# Reading a winged-helix surface: what suits a two-helix minibinder here?

The residue that gives this site its character is a lysine on a target helix, a positive charge with leucines and a valine for company. A binder has to answer that charge and cover the grease around it. The target is an ArnR1-like winged helix-turn-helix domain-containing protein, and winged helix-turn-helix domains are best known for binding DNA.

Target sequence: MFKRGGVEKFLLTFIRYNARELPQHKIIDFAGSGSFYQNVEHLKRLGLIEETVCFSEEKGVRVKCVRLTDKGVQVVERLRELRELVFGRPL

Starting 70-residue minibinder: MSKVELLLENFREAQRRMYEILREILRLMSENSETPEDQEVIYQFVYEVAVDFAEYFAEEIEEVLEEEEQ

That lysine is K71. Further along the same face come R78, L82 and V86, while the target's N-terminal stretch, F2 to E8, offers exposed backbone at G5 and G6. The binder's helix 1 runs along the first group. Its helix 2 covers the N-terminal stretch, H42 and L46, and reaches V86 and F87.

Everything below, structures and rankings alike, is computed by a prediction model; nothing has been measured in an assay. Each round changes the parent sequence, meaning the best design so far, and a substitution is kept only if the result ranks higher.

## R17A

R17 sits on helix 1 of the binder, where its long side chain lies against target L85. This round cuts it back to alanine.

The new design ranks higher and becomes the parent sequence. A17 hardly reaches L85, so the gain doesn't come from added contact. A plausible reading is that a charged arginine earns little beside a greasy leucine.

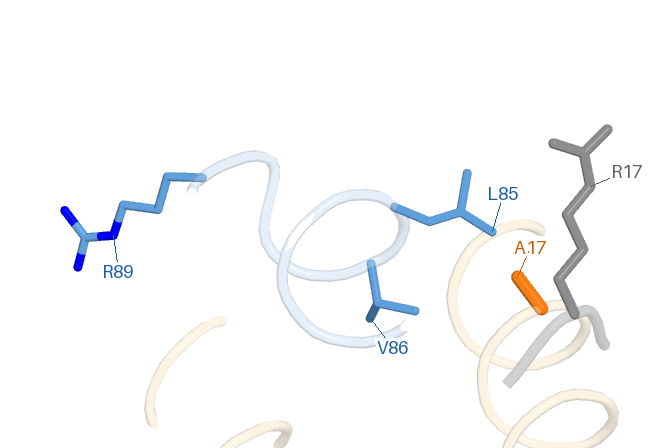
Close-up of R17A with target L85, V86 and R89; the old side chain is gray, the new one orange and the target's residues blue. Here and below, any dashes link polar atoms that lie close in one sampled model; the discussion ignores those that don't recur across predictions.

## V41L/E60V

V41, on helix 2, nestles against target V7, H42 and L46. E60, further down that helix, has no steady contact with the target. Here they become leucine and valine.

The pair is predicted to bind worse, so the parent sequence stays. L41 keeps V7 and H42 but loses L46, and V60 still touches nothing. The extra bulk at 41 may fit poorly, but two changes made together can't be told apart.

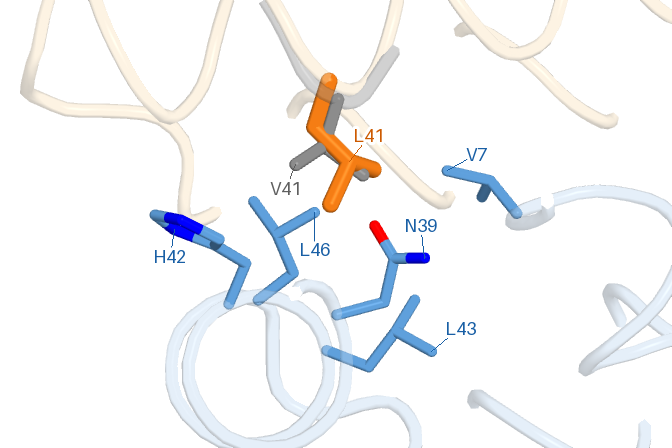
Close-up of V41L with target V7, N39, H42, L43 and L46.

## D52L

D52 on helix 2 forms a salt bridge with target R83 and lies against F87, though it also sits near the like charge of target E8. Leucine replaces it.

The modelled interaction gets much weaker, and the substitution is dropped. L52 only grazes E8 and F87. Leucine has no charge to pair with R83, which probably costs more than relief from E8 returns.

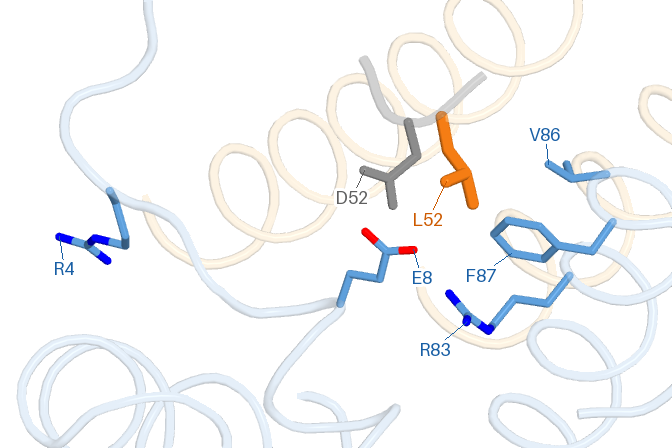
Close-up of D52L with target R4, E8, R83, V86 and F87.

## V41L

Now the leucine at 41 is tried alone, in place of the valine that touches V7, H42 and L46.

It is expected to be a far weaker binder, and the parent sequence is unchanged. L41 picks up target N39 but again loses L46. This isolates the position: V41L is harmful by itself in the model, perhaps because the larger side chain doesn't suit this pocket.

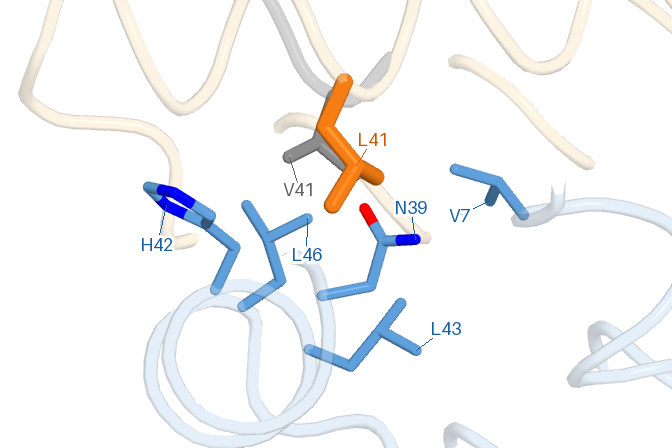
Close-up of V41L, made alone, with target V7, N39, H42, L43 and L46.

## I42A

I42, next along helix 2, rests on target L46. Alanine removes most of that side chain.

The result is a tie, so the parent sequence carries on. A42 scarcely meets L46, while the binder's D38 gains a hydrogen bond to target H42 and contact with R45. L46 also has other binder neighbours, such as N32 and V41, which may be why the loss goes unnoticed.

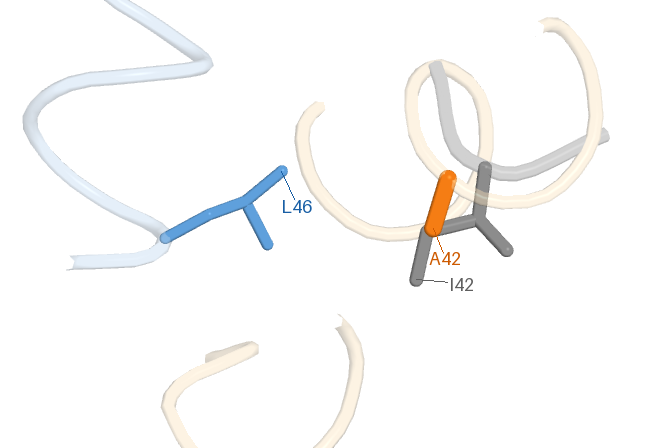
Close-up of I42A with target L46.

## Y56E

Y56, towards the far end of helix 2, places its ring against target F87. Glutamate takes its place.

This design ranks lower and is not kept. E56 still touches F87 and adds V86, so contact alone doesn't account for the drop. The likelier problem is chemical: a negative charge is a poor substitute for an aromatic ring beside valine and phenylalanine.

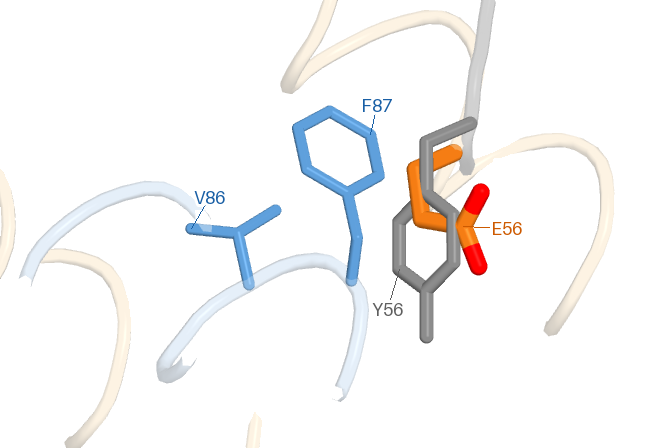
Close-up of Y56E with target V86 and F87.

## L28I

L28 on helix 1 touches target K71, Q74 and V75, and its backbone hydrogen-bonds to K71. The substitution is isoleucine, the same size but branched differently.

Predicted binding hardly moves, and the parent sequence stays. I28 holds on to K71 and V75 but gives up Q74 and the backbone hydrogen bond. Two greasy side chains of equal size may simply be interchangeable here.

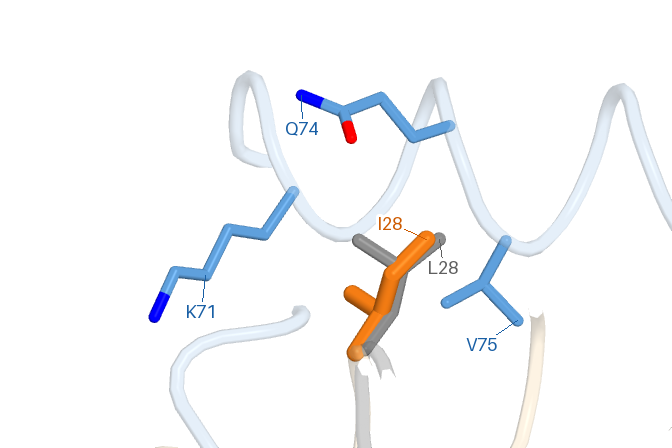
Close-up of L28I with target K71, Q74 and V75.

## E34T

E34 lies in the loop between the binder's helices and has no steady partner on the target. Threonine goes in.

The two designs rank level, so nothing is carried forward. T34 does reach target L46, and D38 gains contacts with H42 and R45, but L28 loses its backbone hydrogen bond to K71. Those gains and losses may offset each other.

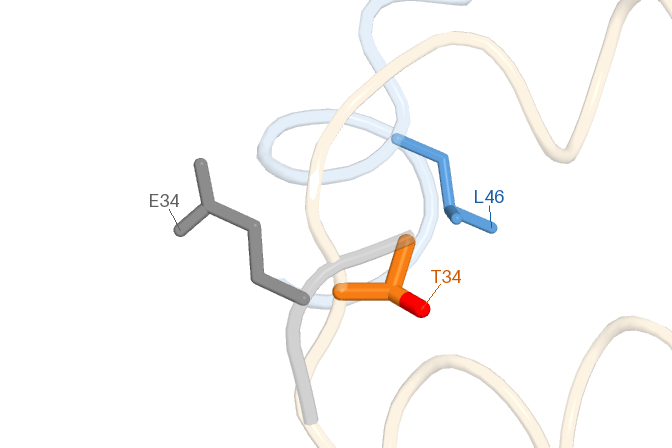
Close-up of E34T with target L46.

## E48A

E48, midway along helix 2, is the binder's main grip on the glycine stretch. Its side chain hydrogen-bonds to the target backbone at G5, G6, V7 and E8, despite the like charge of E8 nearby. Alanine strips all that away.

The modelled interaction becomes far weaker, and the parent sequence holds. A48 touches only R4, and V41 loses V7 and L46 as well. Alanine's side chain can't hydrogen-bond, which is the simplest explanation.

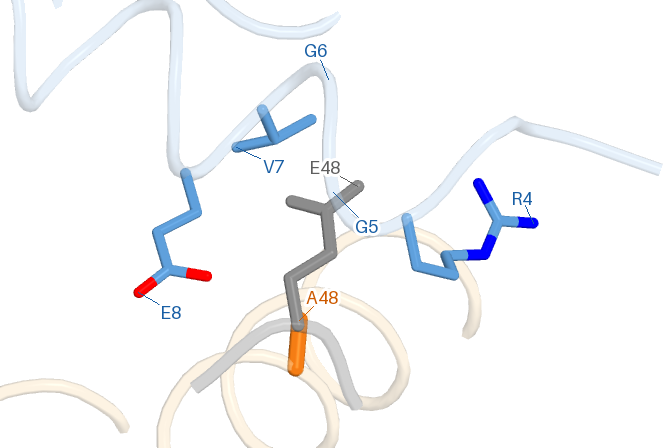
Close-up of E48A with target R4, G5, G6, V7 and E8.

## E24Q/M29A

Both positions are on helix 1. E24 lies against target R78, and M29 covers L48. They become glutamine and alanine.

The double change is predicted to bind much more weakly and is discarded. Q24 makes only slight contact with Q74 and R78, A29 has no steady contact at all, and L28 and E31 lose hold of V75 and K71 respectively. Lost bulk at 29 is a reasonable suspect, but this round can't separate the two.

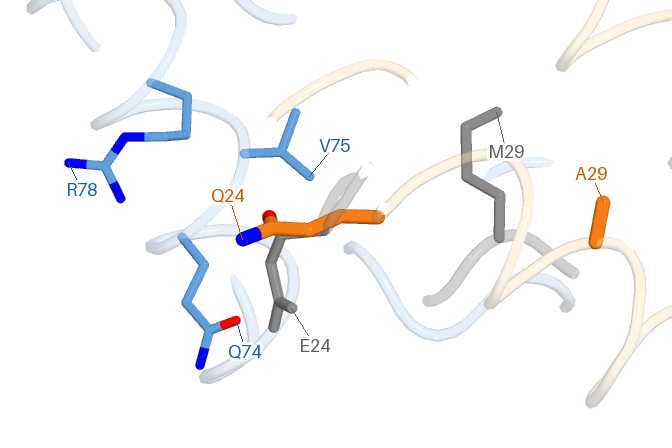
Close-up of E24Q and M29A with target Q74, V75 and R78, the old binder laid onto the new pose.

## S33W/E48Q

S33, in the loop, just brushes target L46. E48 makes the hydrogen bonds to the G5–E8 backbone described above. The substitutions are tryptophan and glutamine.

The pair ranks lower, leaving the parent sequence in place. W33 gets no closer to L46 despite its size. Q48 touches G5 but keeps none of the backbone hydrogen bonds, so glutamine seems a poor stand-in for the glutamate, although the tryptophan's share is unknown.

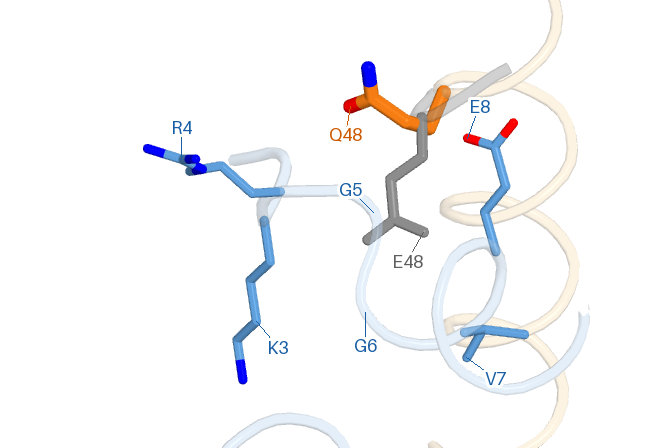
Close-up of E48Q with target K3, R4, G5, G6, V7 and E8.

## N32D

N32, near the end of helix 1, touches target L46 and hydrogen-bonds to K71. Aspartate is nearly the same size but carries a negative charge.

There is no real difference in predicted binding, and the asparagine stays. D32 keeps L46 and swaps the hydrogen bond for a salt bridge with K71. The binder's E31 already pairs with that lysine, so a second negative charge may add little.

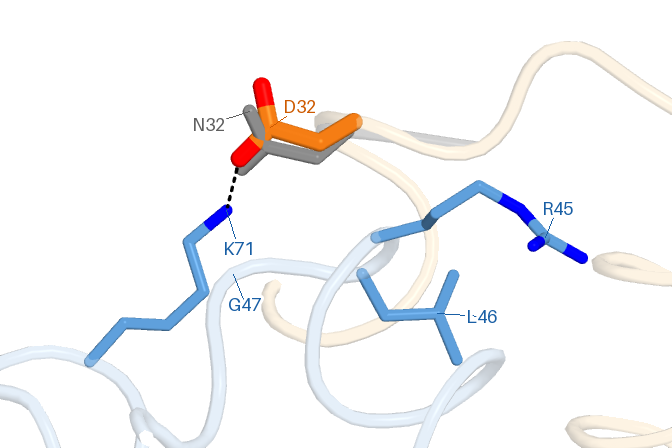
Close-up of N32D with target R45, L46, G47 and K71.

## A14K/E24Q

A14 on helix 1 barely meets target V86, and E24 lies against R78. This round introduces lysine and glutamine.

The modelled interaction gets stronger, and the pair joins R17A in a new parent sequence. K14 lies against V86 and its side chain hydrogen-bonds to that residue's backbone; Q24 keeps its contact with R78. The new hydrogen bond is an attractive explanation, but the two substitutions are never tested apart.

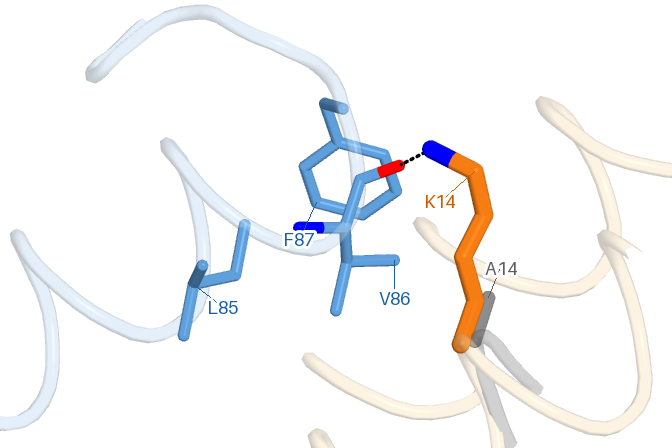
Close-up of A14K with target L85, V86 and F87.

## V41L/F57L

V41 again touches V7, H42 and L46 on the target. F57, on helix 2, has no steady contact. Both become leucine.

On the new parent sequence, this combination is expected to be a weaker binder, and it goes no further. L41 reaches N39 and L43 but misses L46 once more, and L57 touches nothing. That fits the earlier sign that leucine is too large at 41, though F57L could contribute.

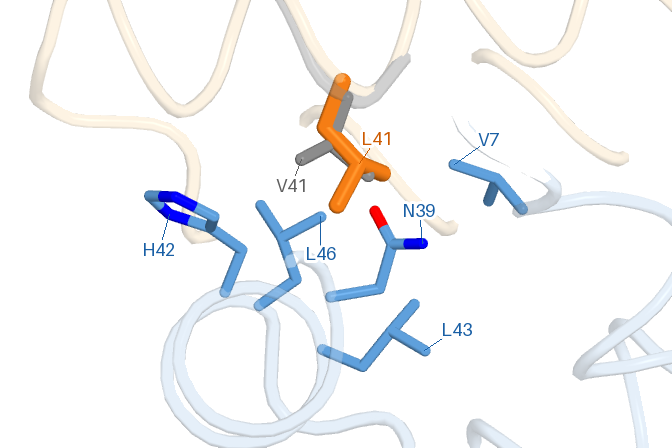
Close-up of V41L, made alongside F57L, with target V7, N39, H42, L43 and L46.

## L22Y/I42V

L22 on helix 1 covers target L82, while I42 on helix 2 covers L46. They change to tyrosine and valine.

The design ranks far lower and is rejected. Y22 and V42 keep those same contacts, so the direct contacts don't explain the fall; the losses are elsewhere, at I25 with L79, E31 with K71 and E37 with H42. Tyrosine's extra size may disturb the packing, but the round doesn't prove which change is responsible.

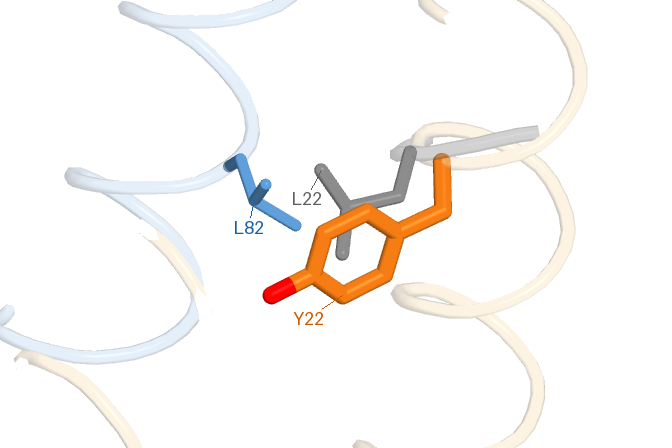
Close-up of L22Y with target L82.

## F53L

F53 on helix 2 sets its aromatic ring against target V86. Leucine is greasy too, but smaller and not aromatic.

It is predicted to bind worse, so the parent sequence survives. L53 still touches V86, and Y56 now does too, but V49 loses L82 and D52 loses F87. The smaller side chain probably fills this spot less well.

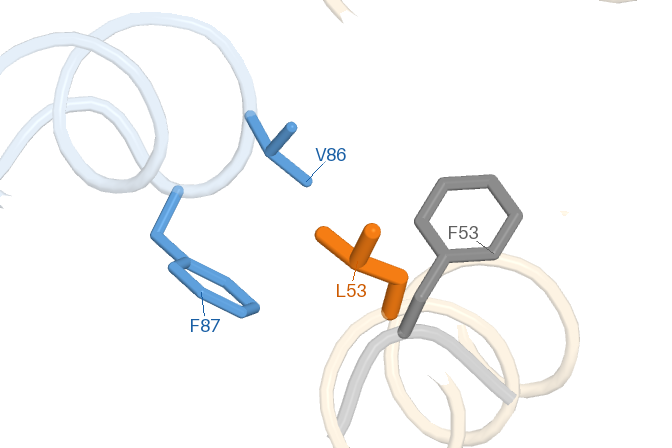
Close-up of F53L with target V86 and F87.

## The resulting design

The overall best is the parent sequence left standing, which carries R17A, A14K and E24Q. It is predicted to bind far more tightly than the starting design.

Final sequence: MSKVELLLENFREKQRAMYEILRQILRLMSENSETPEDQEVIYQFVYEVAVDFAEYFAEEIEEVLEEEEQ

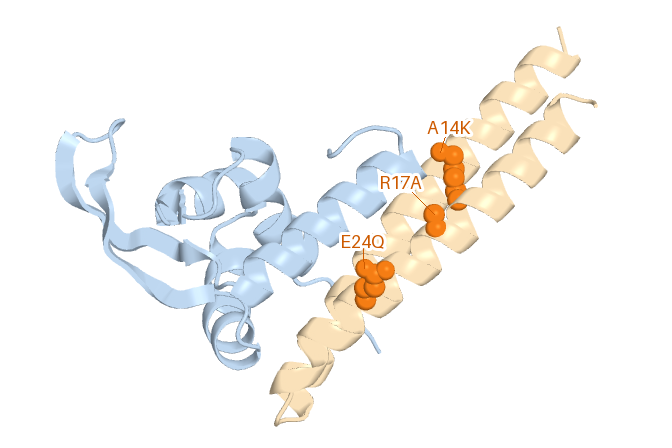
The whole final complex, with the target in pale blue, the binder in pale orange and the side chains that differ from the start shown as orange spheres.

## What this target wants from a binder

The predictions favor a helix 2 that meets the target's N-terminal stretch with a hydrogen-bonding acid. Glutamate at 48 serves the G5–E8 backbone; alanine there is very costly, and glutamine also looks poor, though it was tried only alongside S33W. Position 52 favors aspartate, facing R83, over leucine.

Between those charges, the surface wants greasy side chains of the right size. Valine suits 41, where leucine ranks lower every time, alone or in company. Phenylalanine beats leucine at 53, and tyrosine beats glutamate at 56, so aromatic residues look like the better choice near V86 and F87. On helix 1, leucine at 22 and methionine at 29 seem worth keeping, but the evidence for each comes from a double change.

Other positions are forgiving. I42A, L28I, E34T and N32D all leave predicted binding about where it was, so they offer room to adjust other properties. Near L85 and V86, the model prefers alanine to arginine at 17, and it favors lysine at 14 together with glutamine at 24, with the credit between those two unresolved.

What to avoid, then, is removing the acids that face R83 and the glycine backbone, putting a negative charge at 56 against V86 and F87, or adding bulk at 41. Contact alone is a weak guide: several lower-ranked variants still touch the same target residues.